# Redesigning a minibinder for Streptomyces chorismate mutase

The target is chorismate mutase from Streptomyces.

Target sequence: MSERPASAHRAAAGEDPARHGARLHELDGDIIRLIQRRVREDRLLQDARRAAGAARTDLAGENAVLRRYQETLGPAGAQLALLLIGLTRHRDQAPGGRQEQPSHEP

Starting minibinder: MTKEIVVEFIRDFAKKNKDDIDTNDLEDLGEYLRIKLSVKYPHLDLSGYSNKKLAEIYKEIAEEL

Predicted structure:
């Protein structure tokens, strides 16, 4: 029911690239919001693991996430999942100076 | 050249992560290494490397560091 004419004679053309662009813009907002929620839940999970005395890296848990993304989205999905897992670590470990040294490896 | 790629990847991974990685479950470690190898080298044939073998290579390299 939403009718928003960009011009008087093209109110609902499905061929308009700008409509697809607007839809993608809205989807990216949703994705970002879900990622932020994921970071918050992952932080709560890591806090609970720490309180229970678990090891610093939960390899089994991380493998489960990586496997799920790879099975659904292919090899790029595993890469995406690695980035998502990394977002939690960035927020929580703020000693300020500990970052990857790029390197002089050729 | 699969072996050279695997060994160098695991060496680099070990240099960066050896204090943070739990080696108590070799299957979990090997699966983790396999997935990271597959992300970095999508066409590498890892059929000759079990998860335990990858984890054992890691342990050998990490002990030498």
């Amino acid at each position: 029911m939403s009718e928003r004419p960009a011009s008087a004679h093209r109110a609902a053309a499905g061929e308009d690239p700008a409509r697809h662009g607007a839809r993608l813009h809205e989807l990216d907002g949703d994705i970002i919001r879900l990622i932020q929620r994921r970071v918050r839940e992952d932080r709560l999970l890591q806090d609970a693991r720490r309180a229970a005395g678990a090891a610093r890296t939960d390899l089994a848990g991380e493998n489960a996430v990586l496997r799920r993304y790879q099975e659904t989205l292919g090899p790029a999905g595993a890469q995406l999942a690695l980035l998502l897992i990394g977002l939690t670590r960035h927020r929580d470990q703020a000693p300020g100076g500990r970052q990857e040294q790029p390197s002089h490896e050729p | 050249m699969t072996k050279e790629i695997v060994v160098e990847f695991i060496r680099d991974f070990a240099k960066k992560n050896k204090d943070d990685i739990d080696t108590n479950d070799l299957e979990d470690l090997g699966e983790y290494l396999r997935i990271k190898l597959s992300v970095k080298y999508p066409h590498l044939d890892l059929s000759g490397y079990s998860n335990k073998k990858l984890a054992e290579i890691y342990k050998e390299i990490a002990e030498e560091l």

All structures and binding effects here are model predictions, and experiments could show something different.

Step 1. D28V leaves predicted affinity about the same. Near the start of the binder's second helix, valine keeps the aspartate's contact with target Ala60 and the backbone hydrogen bond with target Asn63. It also reaches the target's Leu59, while binder Asp22 loses touch with target Ala55. The starting design remains the template, the best design so far, on which each new step is made.

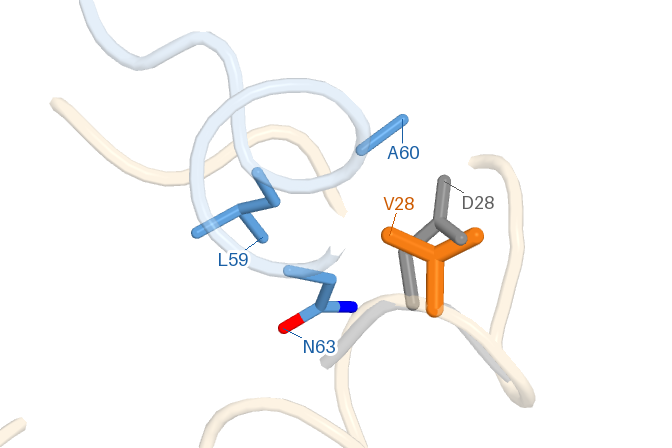
D28V beside target Leu59, Ala60 and Asn63, with the old side chain in gray, the new one in orange and target residues in blue. These views use one predicted model apiece and draw its polar contacts as dashes; the text counts only contacts that most of the models share.

Step 2. With D20E, the design ranks about level with the template. Asp20, in a binder loop, lies against target Arg56 and forms a salt bridge with it. The longer glutamate keeps only a backbone hydrogen bond with target Thr57, and the binder's Asp22 again leaves target Ala55. The salt bridge appears dispensable here, though Asp20 stays.

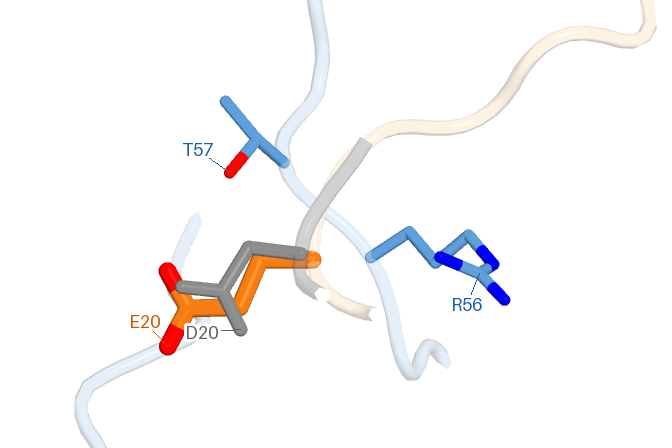
D20E with target Arg56 and Thr57.

Step 3. D22E makes no real difference to predicted affinity. Both acidic side chains touch target Ala55 from the binder's loop, so the extra length buys nothing, and the template is unchanged.

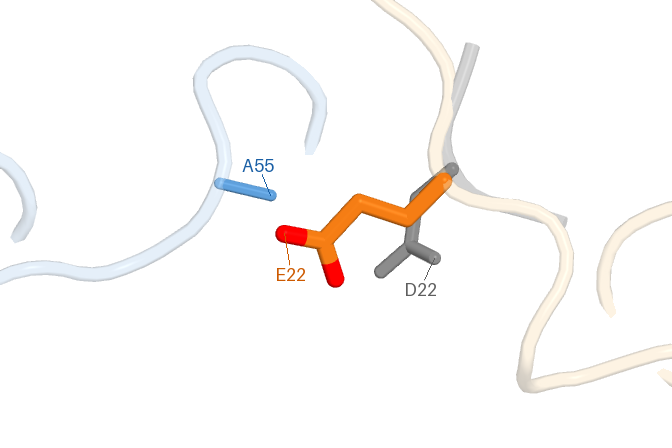
D22E next to target Ala55.

Step 4. L29N is less likely to bind, by the model. Leu29, in the binder's second helix, rests against target Leu59, and with asparagine there the model cannot place the binder reliably. A polar amide is probably a poor substitute in this hydrophobic pairing, so leucine stays.

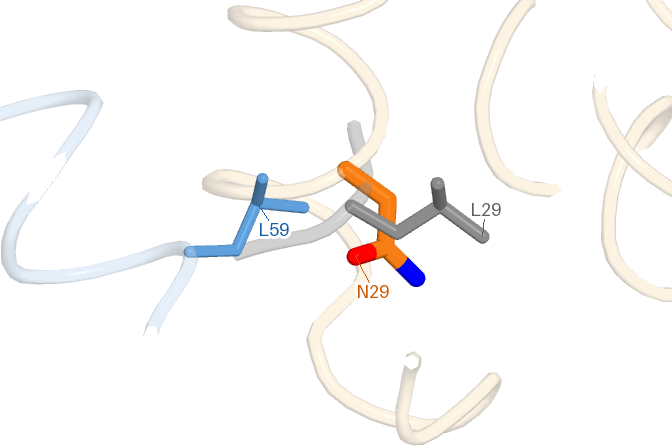
L29N with target Leu59.

Step 5. L29R/Y32A/I35V underperforms in silico. In the template, binder Leu29 meets target Leu59, Ile35 meets target Leu66, and Tyr32 spans both leucines along with target Glu62 and Asn63. The variant has no dependable docked position and is dropped. Adding a charge and shrinking two side chains plausibly strips away hydrophobic contact, but the blame cannot be divided among the replacements.

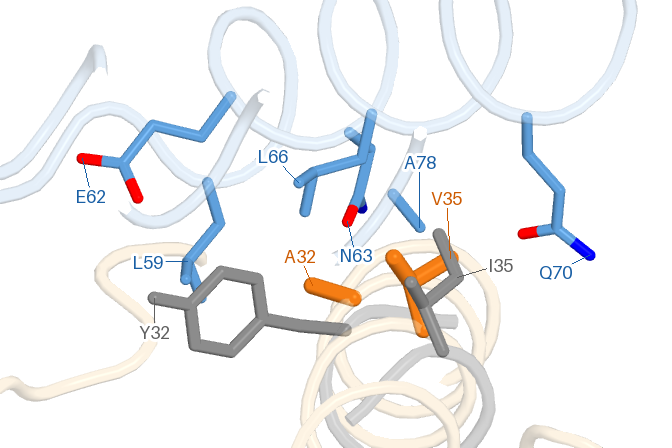
Y32A and I35V, overlaid on the template's pose, with target Leu59, Glu62, Asn63, Leu66, Gln70 and Ala78.

Step 6. D22L ranks roughly where the template does. The binder shifts, and leucine finds no lasting partner where aspartate touched target Ala55. That loop contact seems to contribute little, and the replacement is not kept.

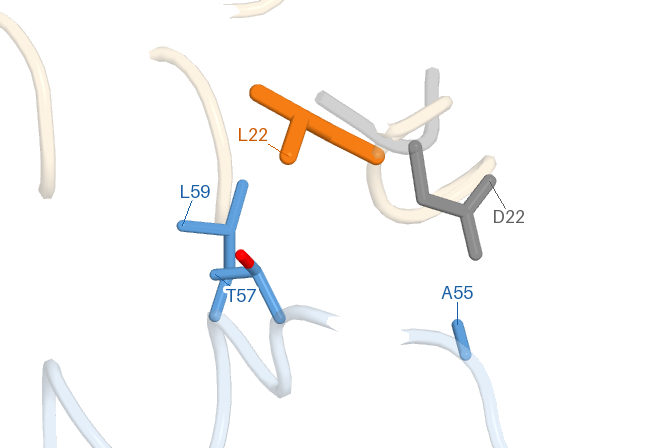
D22L near target Ala55, Thr57 and Leu59.

Step 7. Predicted affinity decreases with V39Y. Further along the binder's second helix, Val39 fits against Ala78, Gln79 and Leu82 of a target helix. Tyrosine leaves the binder's placement uncertain, perhaps because its ring is too bulky for a spot that suits a compact side chain. Valine stays.

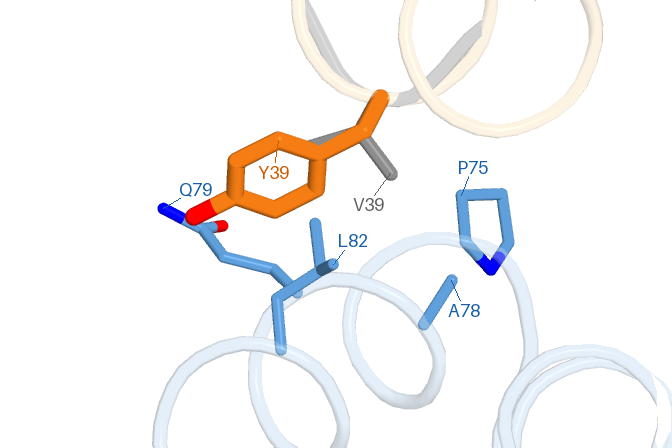
V39Y, overlaid on the template's pose, with target Pro75, Ala78, Gln79 and Leu82.

Step 8. I35F ranks far higher. Isoleucine touched only target Leu66, whereas phenylalanine also reaches the target's Arg67, Gln70 and Ala78. The binder settles into a shifted position, giving up the contact between its Asp22 and target Ala55. The broad ring probably fills space that isoleucine left open, covering nonpolar atoms even on the polar side chains. This variant becomes the template.

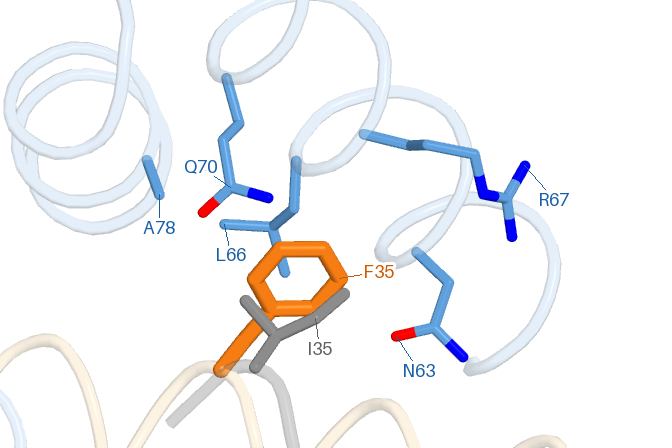
I35F among target Asn63, Leu66, Arg67, Gln70 and Ala78.

Step 9. E31T lowers predicted affinity. Glu31, on the binder's second helix, lies against target Asn63 and Arg67 and forms a salt bridge with the arginine. Threonine, short and uncharged, touches only Asn63. Losing the reach and charge needed for Arg67 is the likely cost, so glutamate is retained.

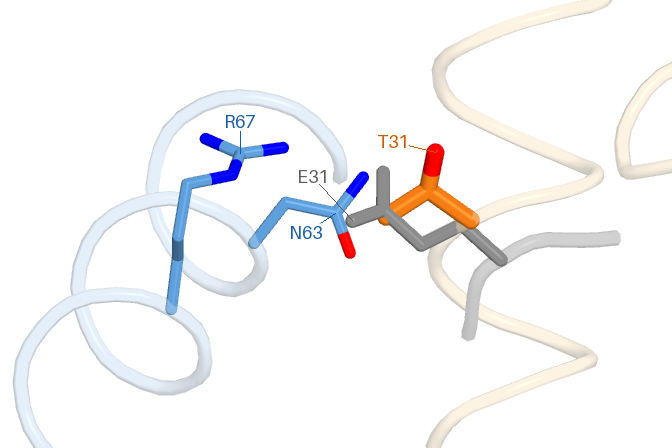
E31T with target Asn63 and Arg67.

Step 10. The N17E variant outperforms the template in silico. Asn17, in the binder's first helix, had no consistent partner, but glutamate forms a salt bridge with target Arg89. The binder also shifts, and its Asp20 gains a hydrogen bond with target Arg56, backbone to backbone. The charge pair and the better seated loop may both help, and N17E joins the template.

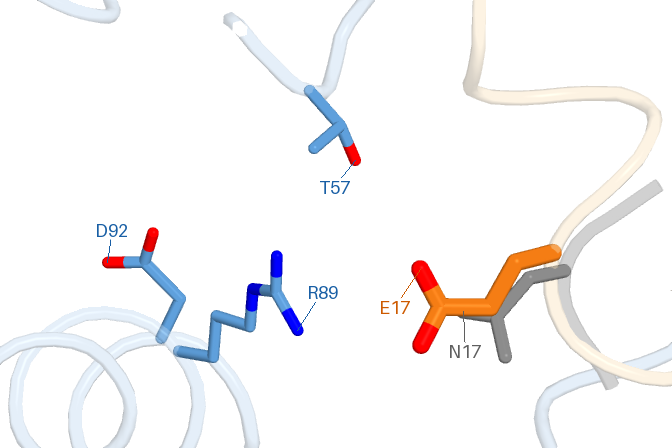
N17E with target Thr57, Arg89 and Asp92.

Step 11. Predicted affinity increases with L26E/D28V/S38K. Binder positions 26 and 38, both in the second helix, make no sustained contact with the target before or after. Val28 adds target Leu59 to the existing contacts with Ala60 and Asn63, a sensible hydrophobic match. Yet D28V alone was neutral on the earlier template in step 1, so no single replacement can take the credit. All three are carried forward.

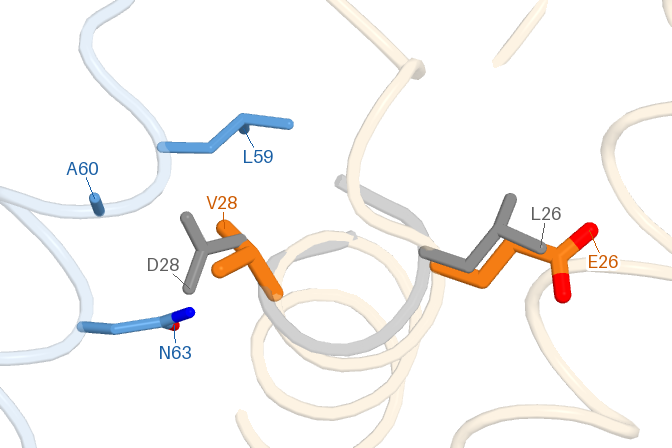
D28V and L26E, with target Leu59, Ala60 and Asn63.

Step 12. E26T/Y32R/K38Q is much less likely to bind, by the model. Binder positions 26 and 38 still have no regular partner. Tyr32 covered target Leu59, Glu62, Asn63 and Leu66, hydrogen bonding with Glu62. Arginine keeps much of this and forms a salt bridge with Glu62, but brings its positive charge close to target Arg89. The binder's loop also loosens: Asp20 loses its backbone bonds with target Arg56 and Thr57, and Ile21 leaves Thr57. Repulsion is a plausible cause, though three replacements came together. The template stands.

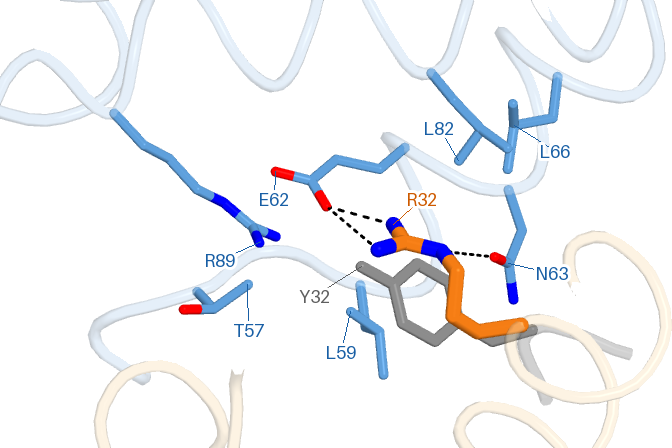
Y32R among target Thr57, Leu59, Glu62, Asn63, Leu66, Leu82 and Arg89.

Step 13. V6A has no appreciable effect on predicted affinity. Neither valine nor alanine engages the target from this position in the binder's first helix, and Val6 is kept.

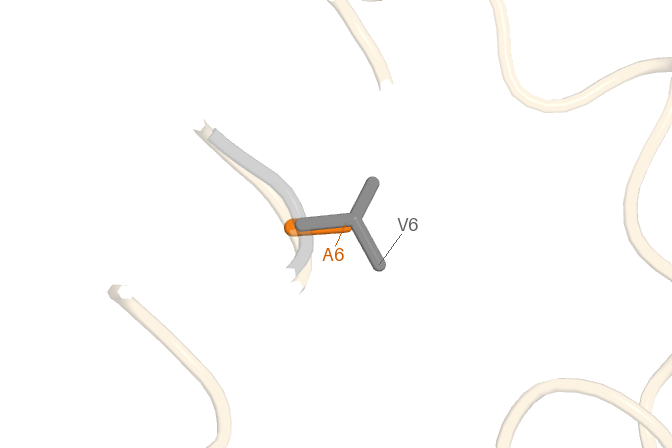
V6A, with no target residue close enough to be drawn.

Step 14. I21V ranks lower than the template. Valine touches target Thr57 and Leu59 from the binder's loop just as isoleucine does, so the contacts do not explain the drop. Having one carbon fewer may make for a looser fit. Isoleucine stays.

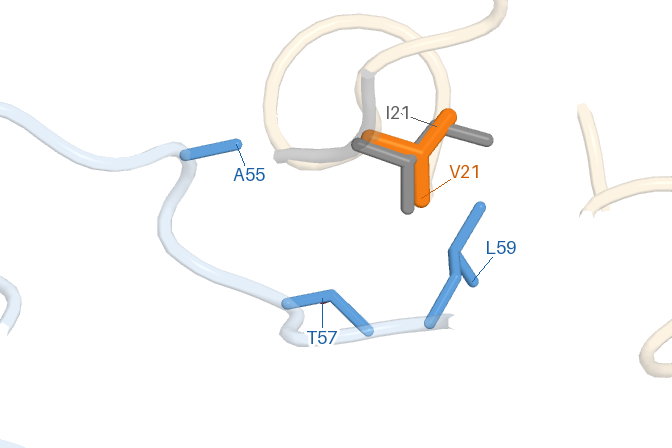
I21V beside target Ala55, Thr57 and Leu59.

Step 15. For T23P/Y32R/K36E, predicted affinity is lower. Position 23 in the binder's loop has no stable target contact as threonine or proline, and position 36 touches target Leu82 as either lysine or glutamate. Arg32 again pairs with target Glu62 and sits near target Arg89, but of the two target leucines that tyrosine covered, it holds only Leu59. That makes it the likeliest culprit, although the effects cannot be separated. None of the three is kept.

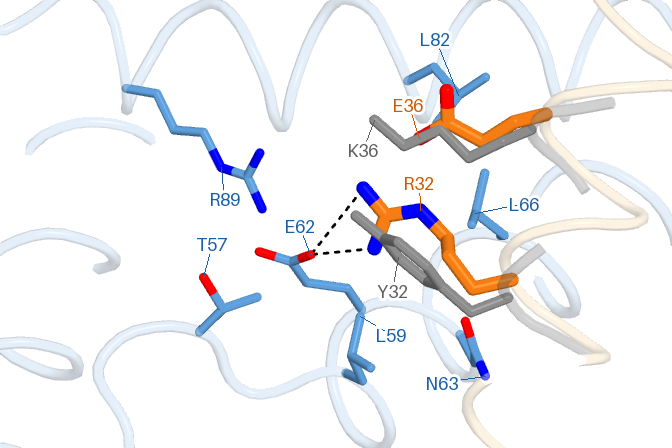
Y32R and K36E with target Thr57, Leu59, Glu62, Asn63, Leu66, Leu82 and Arg89.

Step 16. V6A/Y32R/K38Q underperforms by a wide margin in silico. Binder Ala6 makes no contact, and Gln38 only grazes target Gln70. Arg32 once more bridges to target Glu62 while approaching target Arg89. The binder shifts, and its Asp20 loses contact with target Arg56 and the backbone bonds with Arg56 and Thr57, although its Asp19 gains a backbone hydrogen bond with Arg56. Since V6A alone was neutral, suspicion falls mainly on Y32R, and the template is retained.

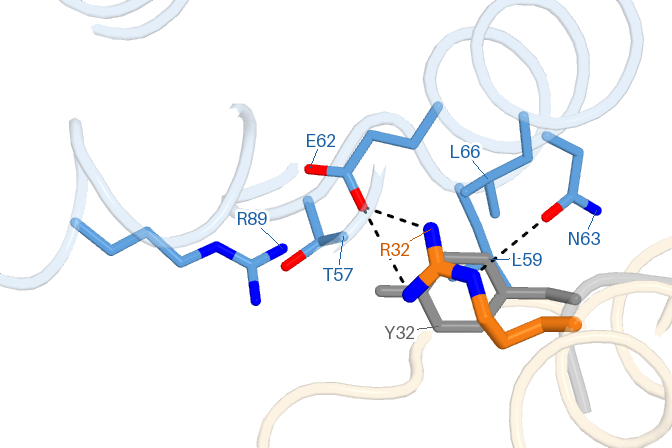
Y32R with target Thr57, Leu59, Glu62, Asn63, Leu66 and Arg89.

Step 17. With Y32R alone, predicted affinity decreases sharply. Arginine touches target Leu59 and Leu66, hydrogen bonds with Asn63 and forms the Glu62 salt bridge, again close to the target's Arg89. The binder shifts and its loop rearranges. Its Asp19, Asp20 and Asp22 make new contacts along the target's loop, but Asp20 loses its backbone pairing with target Arg56, and Ile21 leaves target Thr57.

This replacement is therefore enough to cause a large predicted loss. The salt bridge apparently cannot make up for removing the aromatic ring and placing like charges together, so Tyr32 stays.

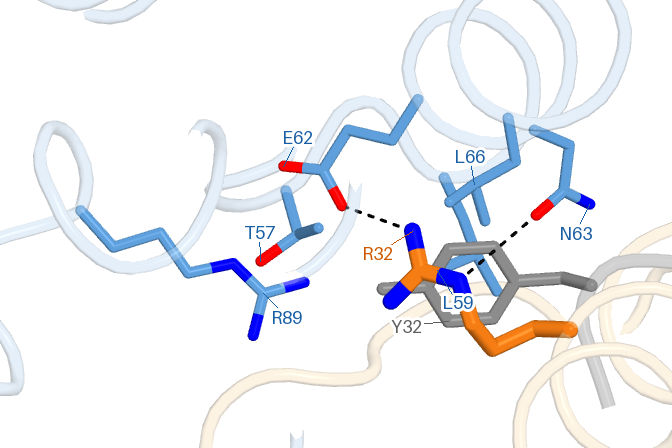
Y32R on its own, with target Thr57, Leu59, Glu62, Asn63, Leu66 and Arg89.

The best design overall is the template from step 11, which carries N17E/L26E/D28V/I35F/S38K. It ranks far higher than the starting design, and its interface is predicted with confidence.

Final minibinder: MTKEIVVEFIRDFAKKEKDDIDTNDEEVLGEYLRFKLKVKYPHLDLSGYSNKKLAEIYKEIAEEL

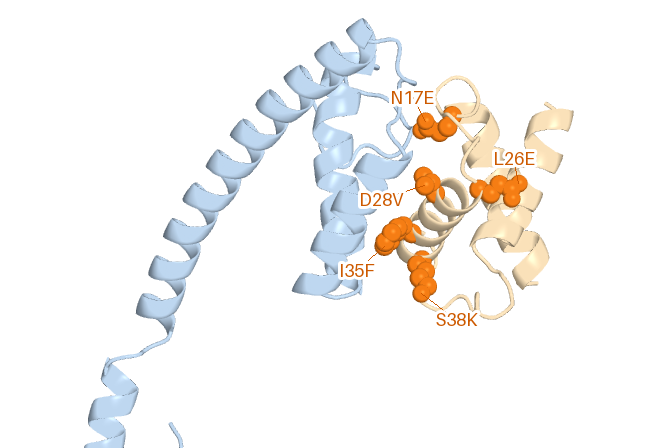
The final complex, with the target in pale blue, the binder in pale orange and side chains that differ from the start as orange spheres.

For this target, the predictions favor a hydrophobic helix face with aromatic rings at its center. Binder Tyr32 covers target Leu59 and Leu66 while hydrogen bonding with Glu62, and Phe35 spreads across the target's Leu66, Arg67, Gln70 and Ala78. Around them, the model prefers a compact valine at binder position 39 against target Ala78, Gln79 and Leu82, leucine at 29, and isoleucine at 21 against target Thr57 and Leu59. Position 28 accepts valine or aspartate.

The predictions also favor acidic side chains near the target's arginines. Binder Glu31 pairs with target Arg67. Glu17 reached target Arg89 when introduced, but in the final model it hydrogen bonds with target Thr57 instead, so its exact partner is uncertain. Binder Asp20 holds the target's Arg56 and Thr57 through backbone bonds, while binder positions 6 and 22 tolerate the replacements tried.

The changes to avoid, by the model, are a polar asparagine at 29, a bulky tyrosine at 39, shorter side chains at 21 and 31, and above all arginine in place of Tyr32, close to the target's Arg89.